Side-chain substitutions in a minibinder against a bifunctional NMN adenylyltransferase/Nudix hydrolase

The surface covered by this 94-residue helical minibinder consisted mostly of loops. It took in the target's N-terminal segment, a hydrophobic patch on its strands and a cluster of glutamates in and near a helix. The target was a bifunctional NMN adenylyltransferase/Nudix hydrolase from the FCB group of bacteria, possibly represented by a single domain.

Target sequence: MTLFSYDYPRPMVTVDAVVFADGSGEKHVALVRRKNEPYKGSWALPGGFVEMDESLDKAVMRELQEETGLRNVPLTQLHCFGDPGRDPRGRTISVVFAGELLSKEALCANDDAAAAEWFPVNALPPLAFDHAAILAFVLAHFNFSQD

Starting binder sequence: HSPRTEELLKRIEAAMDRIQKDKAAGAPAKVILEDMQELLDLLIEARESAKDDRSMQKSLRDMIHELRFMAQFYQHDPKVPINLDDFKERIRDM

The predicted pose of the binder on its target:
Amino acid sequence: MTLFSYDYPRPMVTVDAVVFADGSGEKHVALVRRKNEPYKGSWALPGGFVEMDESLDKAVMRELQEETGLRNVPLTQLHCFGDPGRDPRGRTISVVFAGELLSKEALCANDDAAAAEWFPVNALPPLAFDHAAILAFVLAHFNFSQD
Amino acid sequence: HSPRTEELLKRIEAAMDRIQKDKAAGAPAKVILEDMQELLDLLIEARESAKDDRSMQKSLRDMIHELRFMAQFYQHDPKVPINLDDFKERIRDM
């Protein structure tokens, strides 16, 4: 494989997963603690770059499994976020998926993530990138912010 | 890791050093892009060599994508700085 050459720079595509679960009478969301720059040590949605020969659905499931250990989550492609400057690495467009589990499953940060944890949606930590805006959008879509 | 993987990681570090050395020496953009191509090929080879290590696989995939980003922007604007400090840290942590 080689470096690609273009007349103009191209955005890259990433995926992010917003996975909810019920716990202790309230909704939680699965977050991962970033291991590397940018935003090293900050919490973020599970996600990553899409491979060139990989569908978006496969990419989001792969990233979710690798970073949290969650498998077979029913995910729906919900919205895209692609504002300039959202990613300090370069121009990225994130395809955001969302889904729900009946209850919190054990998360496993398989050596490659600093941590994976469930957070109450009413007590979110500071988030990397534009993930706070992504979560606000998805929460409104699922009507969680009204309760 | 296997001895093959250890050898590839050492070659990756050397390739990163070469990019920085050539950049500091004012090498033409074509030379820097050729250095980046060598680093990319080594990262891909290391990813294949470490196929059973999910943590290394994830980290190497991310580095491959980020290197392609850097090379794309460098190709269009050779004044853009090339910062490999984070890559070096990730490789050392493997």

The binder's second helix lay against target Thr2 and Leu3, its third made most of the contacts, and its fourth met the target loop from Asn36 to Lys40. Each candidate was made from the current lead, the best design at that point, and compared with it. All structures and outcomes were computed predictions, untested by experiment.

1. The first candidate carried Arg68Val + Gln72Val in the third helix. Arg68 had rested against target Met1 and Phe4, while Gln72 had touched target Pro9 and Arg10 and hydrogen-bonded to the latter's backbone. Per the model, the pair probably impaired recognition of the target, and the starting design was kept. No reliable bound arrangement emerged. Valine is short and its side chain cannot hydrogen-bond, but neither substitution could be blamed individually.

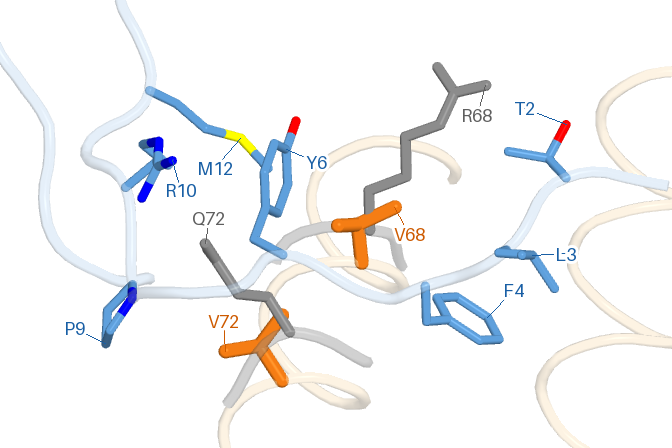
Arg68Val + Gln72Val near target Phe4, Pro9 and Arg10, with old side chains in gray, new ones in orange and target residues in blue. Only one of the repeated predictions is pictured each time, with dashes for its possible hydrogen bonds; the text follows the consensus of the predictions, so the two can differ.

2. Arg90Ile replaced a fourth-helix arginine that lay against target Asn36. Engineered into the current lead, it loosened predicted binding and was dropped. The binder could not be placed with confidence, although a long polar side chain plausibly suited the asparagine better than a branched hydrocarbon did.

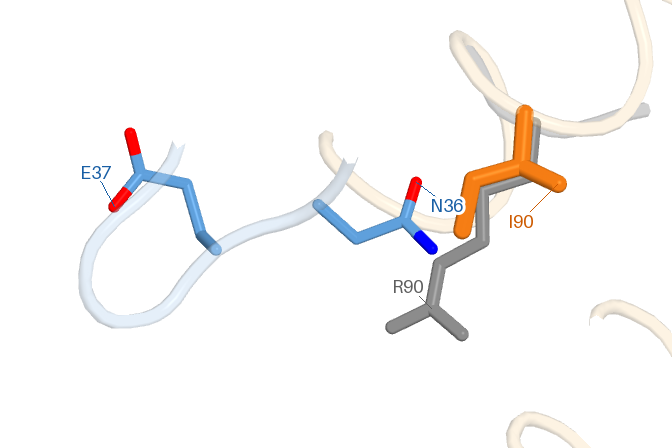
Arg90Ile beside target Asn36 and Glu37.

3. Gln37Phe altered a second-helix glutamine that touched target Thr2 and Leu3, hydrogen-bonding to the threonine and to the leucine's backbone. Under this substitution, the modelled interface became much weaker, and the current lead stood. The new geometry was uncertain, but phenylalanine could supply neither hydrogen bond and may have been too bulky.

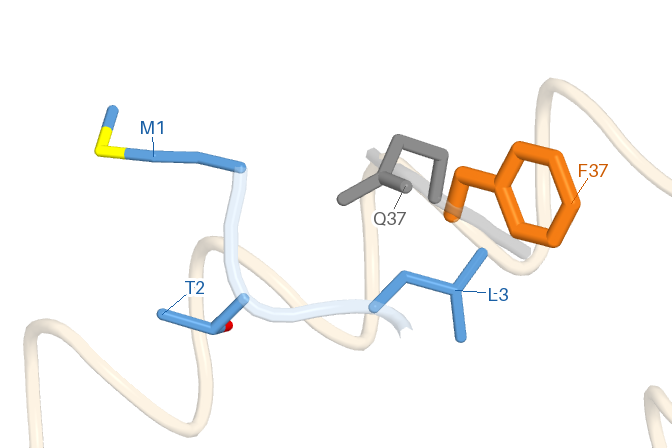
Gln37Phe beside target Met1, Thr2 and Leu3.

4. Asp86Phe changed a fourth-helix aspartate that sat against target Glu37. Put simply, the binder was predicted to stick more tightly, and this candidate became the current lead. Phe86 still touched Glu37 and also reached target Pro38, Pro88 and Arg89, while binder Asp93 gained a salt bridge to target Lys40. The benefit probably came from exchanging a negative charge beside a glutamate for nonpolar packing.

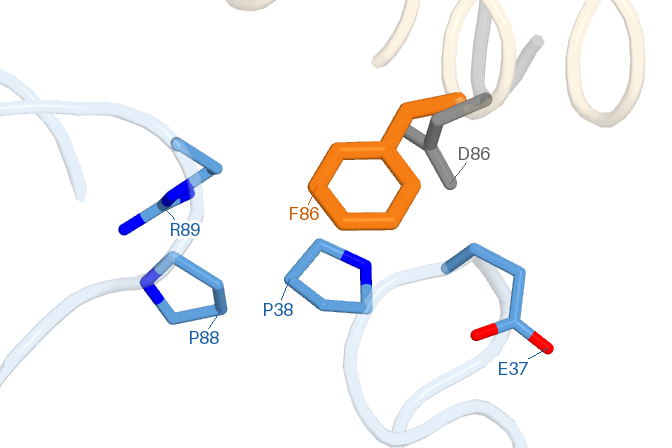
Asp86Phe among target Glu37, Pro38, Pro88 and Arg89, with the old binder superimposed on the new pose.

5. Asn83Arg changed a binder loop residue that had no persistent contact with the target. According to the model, it probably impaired recognition severely, and it was discarded. Arg83 made no lasting contact either. Among several shifts elsewhere, binder Phe86 lost touch with target Pro88, but the contacts did not clearly explain so large an effect.

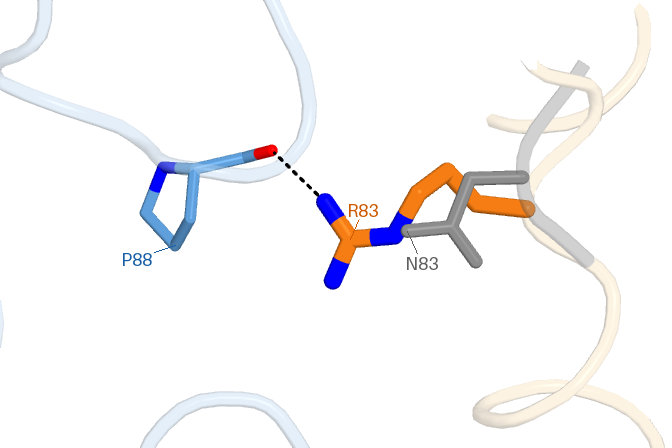
Asn83Arg shown with target Pro88.

6. Leu40Ile + Arg61Lys altered the second and third helices. Leu40 had packed against target Thr2 and Leu3, while Arg61 had formed salt bridges with target Glu51 and Glu66, close to the like charge of target Arg62. Introduced into the current lead, the pair greatly loosened computed binding and was rejected. Ile40 touched only Leu3, and Lys61 bridged only to Glu51, although binder Lys58 switched from target Glu67 to Glu66. Reduced reach at either position could have been responsible.

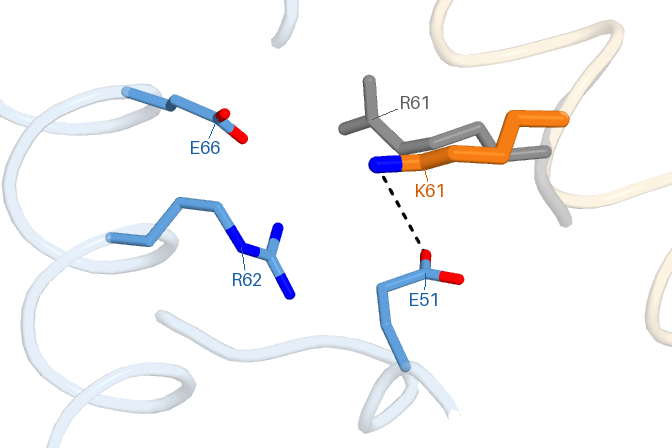
Arg61Lys near target Glu51, Arg62 and Glu66.

7. Arg68Gln replaced an arginine that, in the current lead, touched target Phe4 and hydrogen-bonded to the backbone of target Thr2. With this substitution, the predicted interface became weaker, so it was not adopted. Gln68 kept both interactions, added a bond to the Phe4 backbone and touched target Leu3. Binder Gln37 lost its hydrogen bond to Thr2, which may have offset these gains, but the contacts gave no clear explanation.

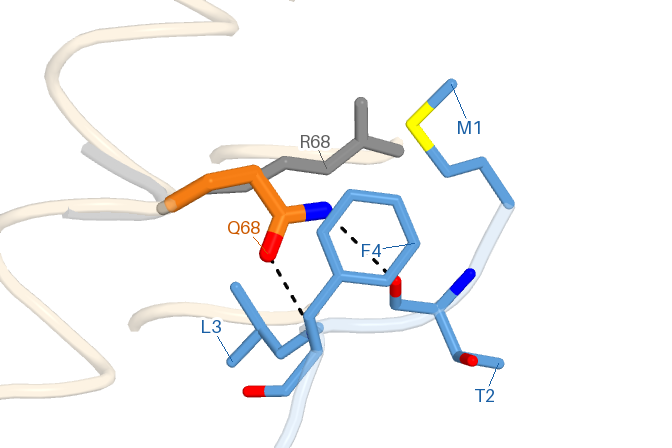
Arg68Gln alongside target Met1 through Phe4.

8. Leu40Ala shortened the second-helix leucine that lay against target Thr2 and Leu3. In short, the binder was expected to stick far less tightly, and leucine was retained. Ala40 reached only Leu3, and binder Phe86 lost contact with target Pro88 and Arg89. Isoleucine had also missed Thr2, suggesting that leucine's size and shape helped seat the binder.

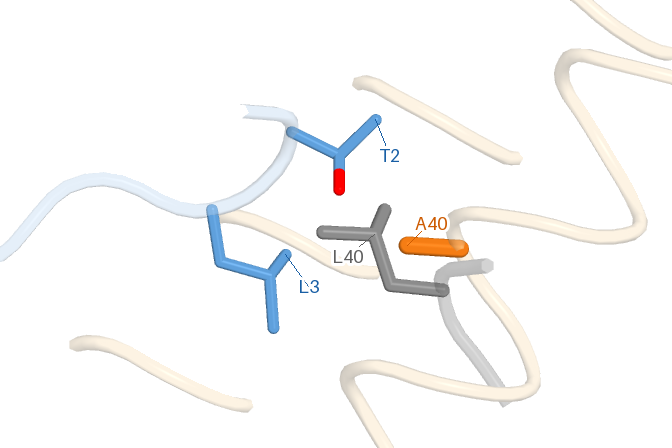
Leu40Ala beside target Thr2 and Leu3.

9. Arg61Phe put an aromatic ring in place of the arginine that bridged target Glu51 and Glu66. The model indicated that this probably impaired recognition, and the current lead was unchanged. Phe61 lay against target Phe49 and Glu51, but both salt bridges disappeared, as did the hydrogen bond from binder His65 to Glu51. The new packing apparently could not repay those losses.

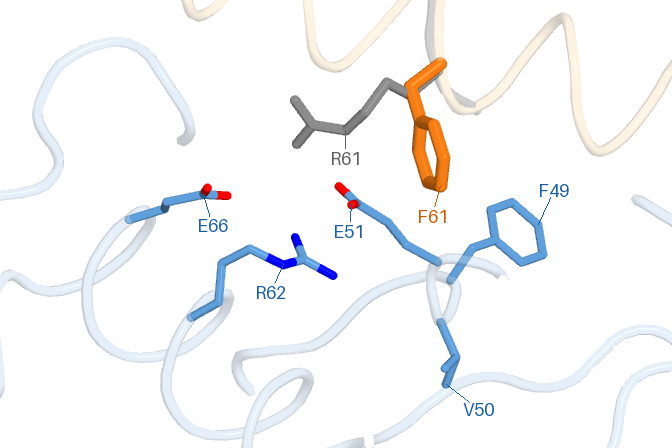
Arg61Phe near target Phe49, Glu51, Arg62 and Glu66.

10. Arg61Asp reversed the charge of the same partner of target Glu51 and Glu66. Built into the current lead, it sharply loosened predicted binding and was set aside. No dependable pose was found. Repulsion from the glutamates was a likely cause, consistent with the smaller penalty for uncharged phenylalanine.

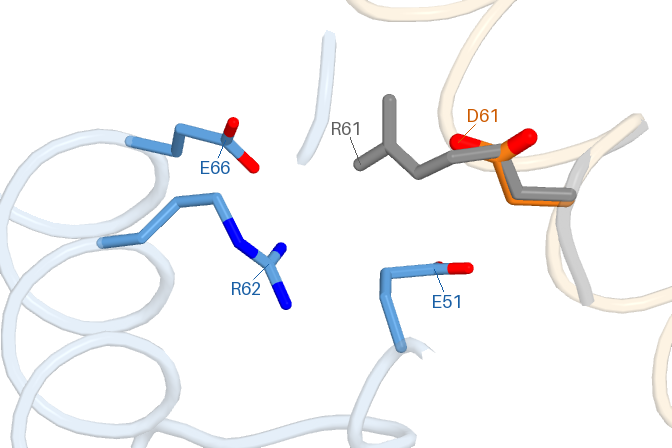
Arg61Asp near target Glu51, Arg62 and Glu66, with the variant superimposed on the earlier design's pose.

11. Phe69Tyr added a hydroxyl to a third-helix ring nestled against target Met12, Gly90 and Arg91. Under this substitution, the computed interface became stronger, and the candidate took over as the current lead. Tyr69 preserved the packing and hydrogen-bonded to the Arg91 backbone, while binder Ser59 gained a bond to target Asn36. The hydroxyl probably supplied a polar anchor without disturbing the ring's fit.

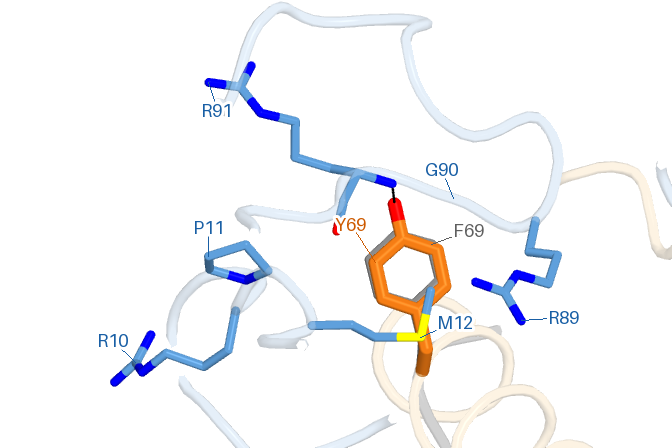
Phe69Tyr among target Met12, Gly90 and Arg91.

12. Met56Leu + Arg68Gln combined two third-helix substitutions. Met56 had made no sustained target contact, whereas Arg68 had touched target Phe4 and bonded to the Thr2 backbone. Simply stated, the pair made the binder stick more tightly in the model, and both were carried forward. Leu56 also stayed off the target, and Gln68 made the same contacts as in candidate 7, this time without the loss of binder Gln37's bond to Thr2. Because Arg68Gln alone had fared worse, the gain might have reflected Leu56, the presence of Tyr69 or a combined effect.

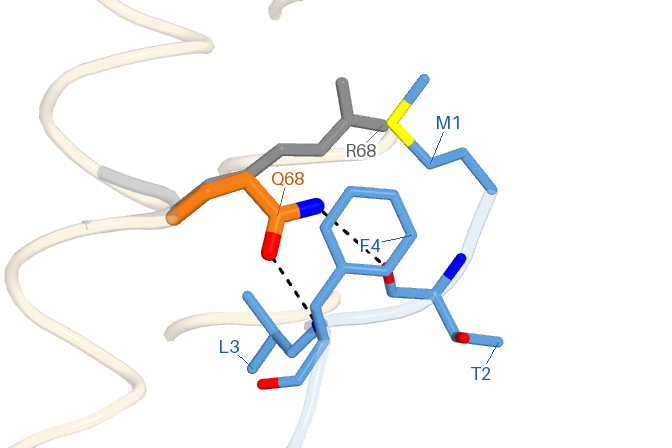
Arg68Gln beside target Met1, Thr2, Leu3 and Phe4.

13. Ile32Val + Glu89Ala trimmed a second-helix residue with no regular target contact and a fourth-helix glutamate that touched target Glu37. Per the model, the pair probably enhanced recognition, and both entered the current lead. Val32 remained out of contact, and Ala89 still touched Glu37. Relief of repulsion between the glutamates was plausible, although neither substitution was tested alone.

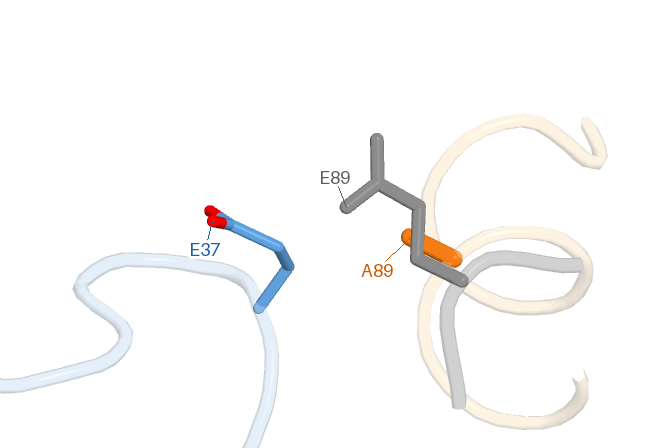
Glu89Ala beside target Glu37.

14. Leu33Gly + Asp53Asn changed a second-helix leucine that only grazed target Leu3 and a loop aspartate with no stable target contact. Engineered into the current lead, the pair roughly preserved predicted binding and was not taken up. Gly33 still just brushed Leu3, and Asn53 found no partner, suggesting that both positions were peripheral.

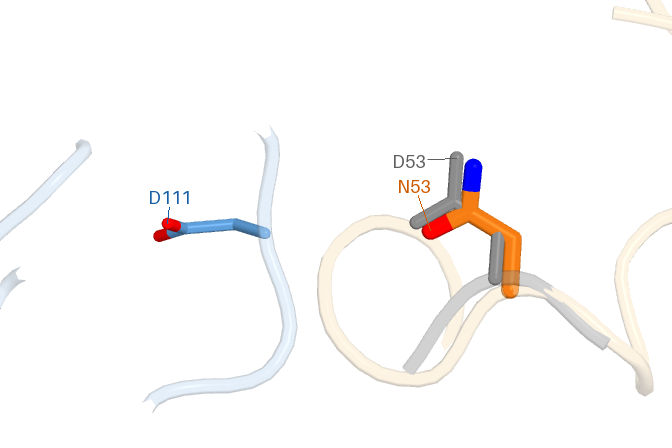
Asp53Asn shown with target Asp111.

15. Phe86Leu replaced the ring that contacted target Glu37, Pro38, Pro88 and Arg89. The modelled interface became neither appreciably stronger nor weaker, and phenylalanine stayed. Leu86 touched only Glu37 and Pro38, implying that an uncharged, hydrophobic side chain there mattered more than the ring's additional reach.

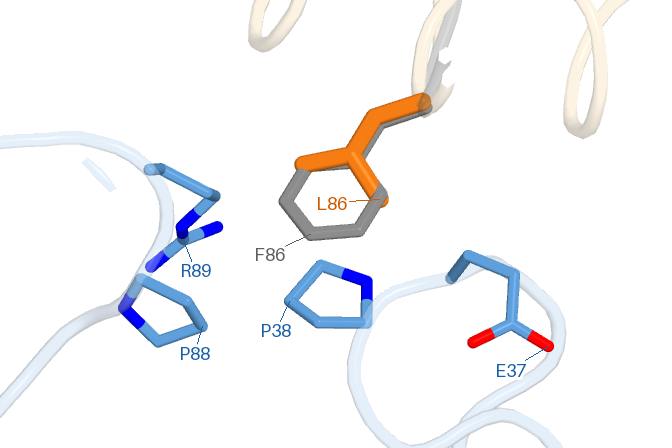
Phe86Leu among target Glu37, Pro38, Pro88 and Arg89.

The best design was candidate 13, which carried Ile32Val + Met56Leu + Arg68Gln + Phe69Tyr + Asp86Phe + Glu89Ala. It was predicted to bind far better than the starting design, through a confidently modelled interface.

Final binder sequence: HSPRTEELLKRIEAAMDRIQKDKAAGAPAKVVLEDMQELLDLLIEARESAKDDRSLQKSLRDMIHELQYMAQFYQHDPKVPINLDFFKARIRDM

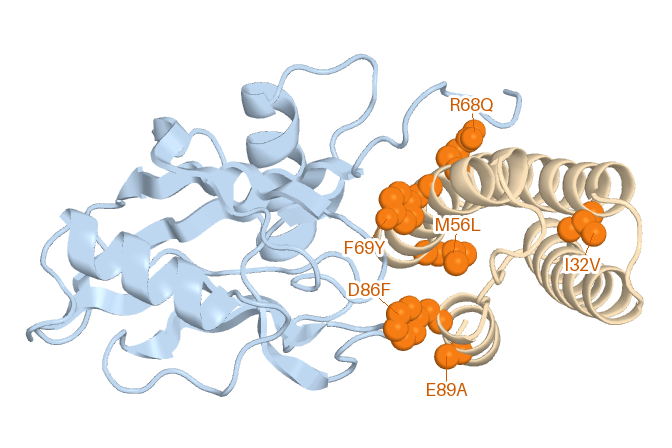
The final complex, with the target in pale blue, the binder in pale orange and side chains that differ from the start as orange spheres.

Along the target's N-terminal segment, the predictions favored leucine packing at binder position 40 and a hydrogen-bonding glutamine at 37. Binder Gln68 and Gln72 also bonded to the target backbone, although their individual value was unresolved. In the center, the predictions favored arginine at 61 to span target Glu51 and Glu66, and tyrosine at 69 to combine packing with a backbone hydrogen bond. Opposite target Glu37, they favored phenylalanine or leucine at 86 and, less certainly, alanine at 89. The changes to avoid were acidic side chains facing the target's glutamates, a shortened side chain at 40, arginine at 83, and hydrophobic replacements like those tried for binder Gln37, Arg61 and Arg90.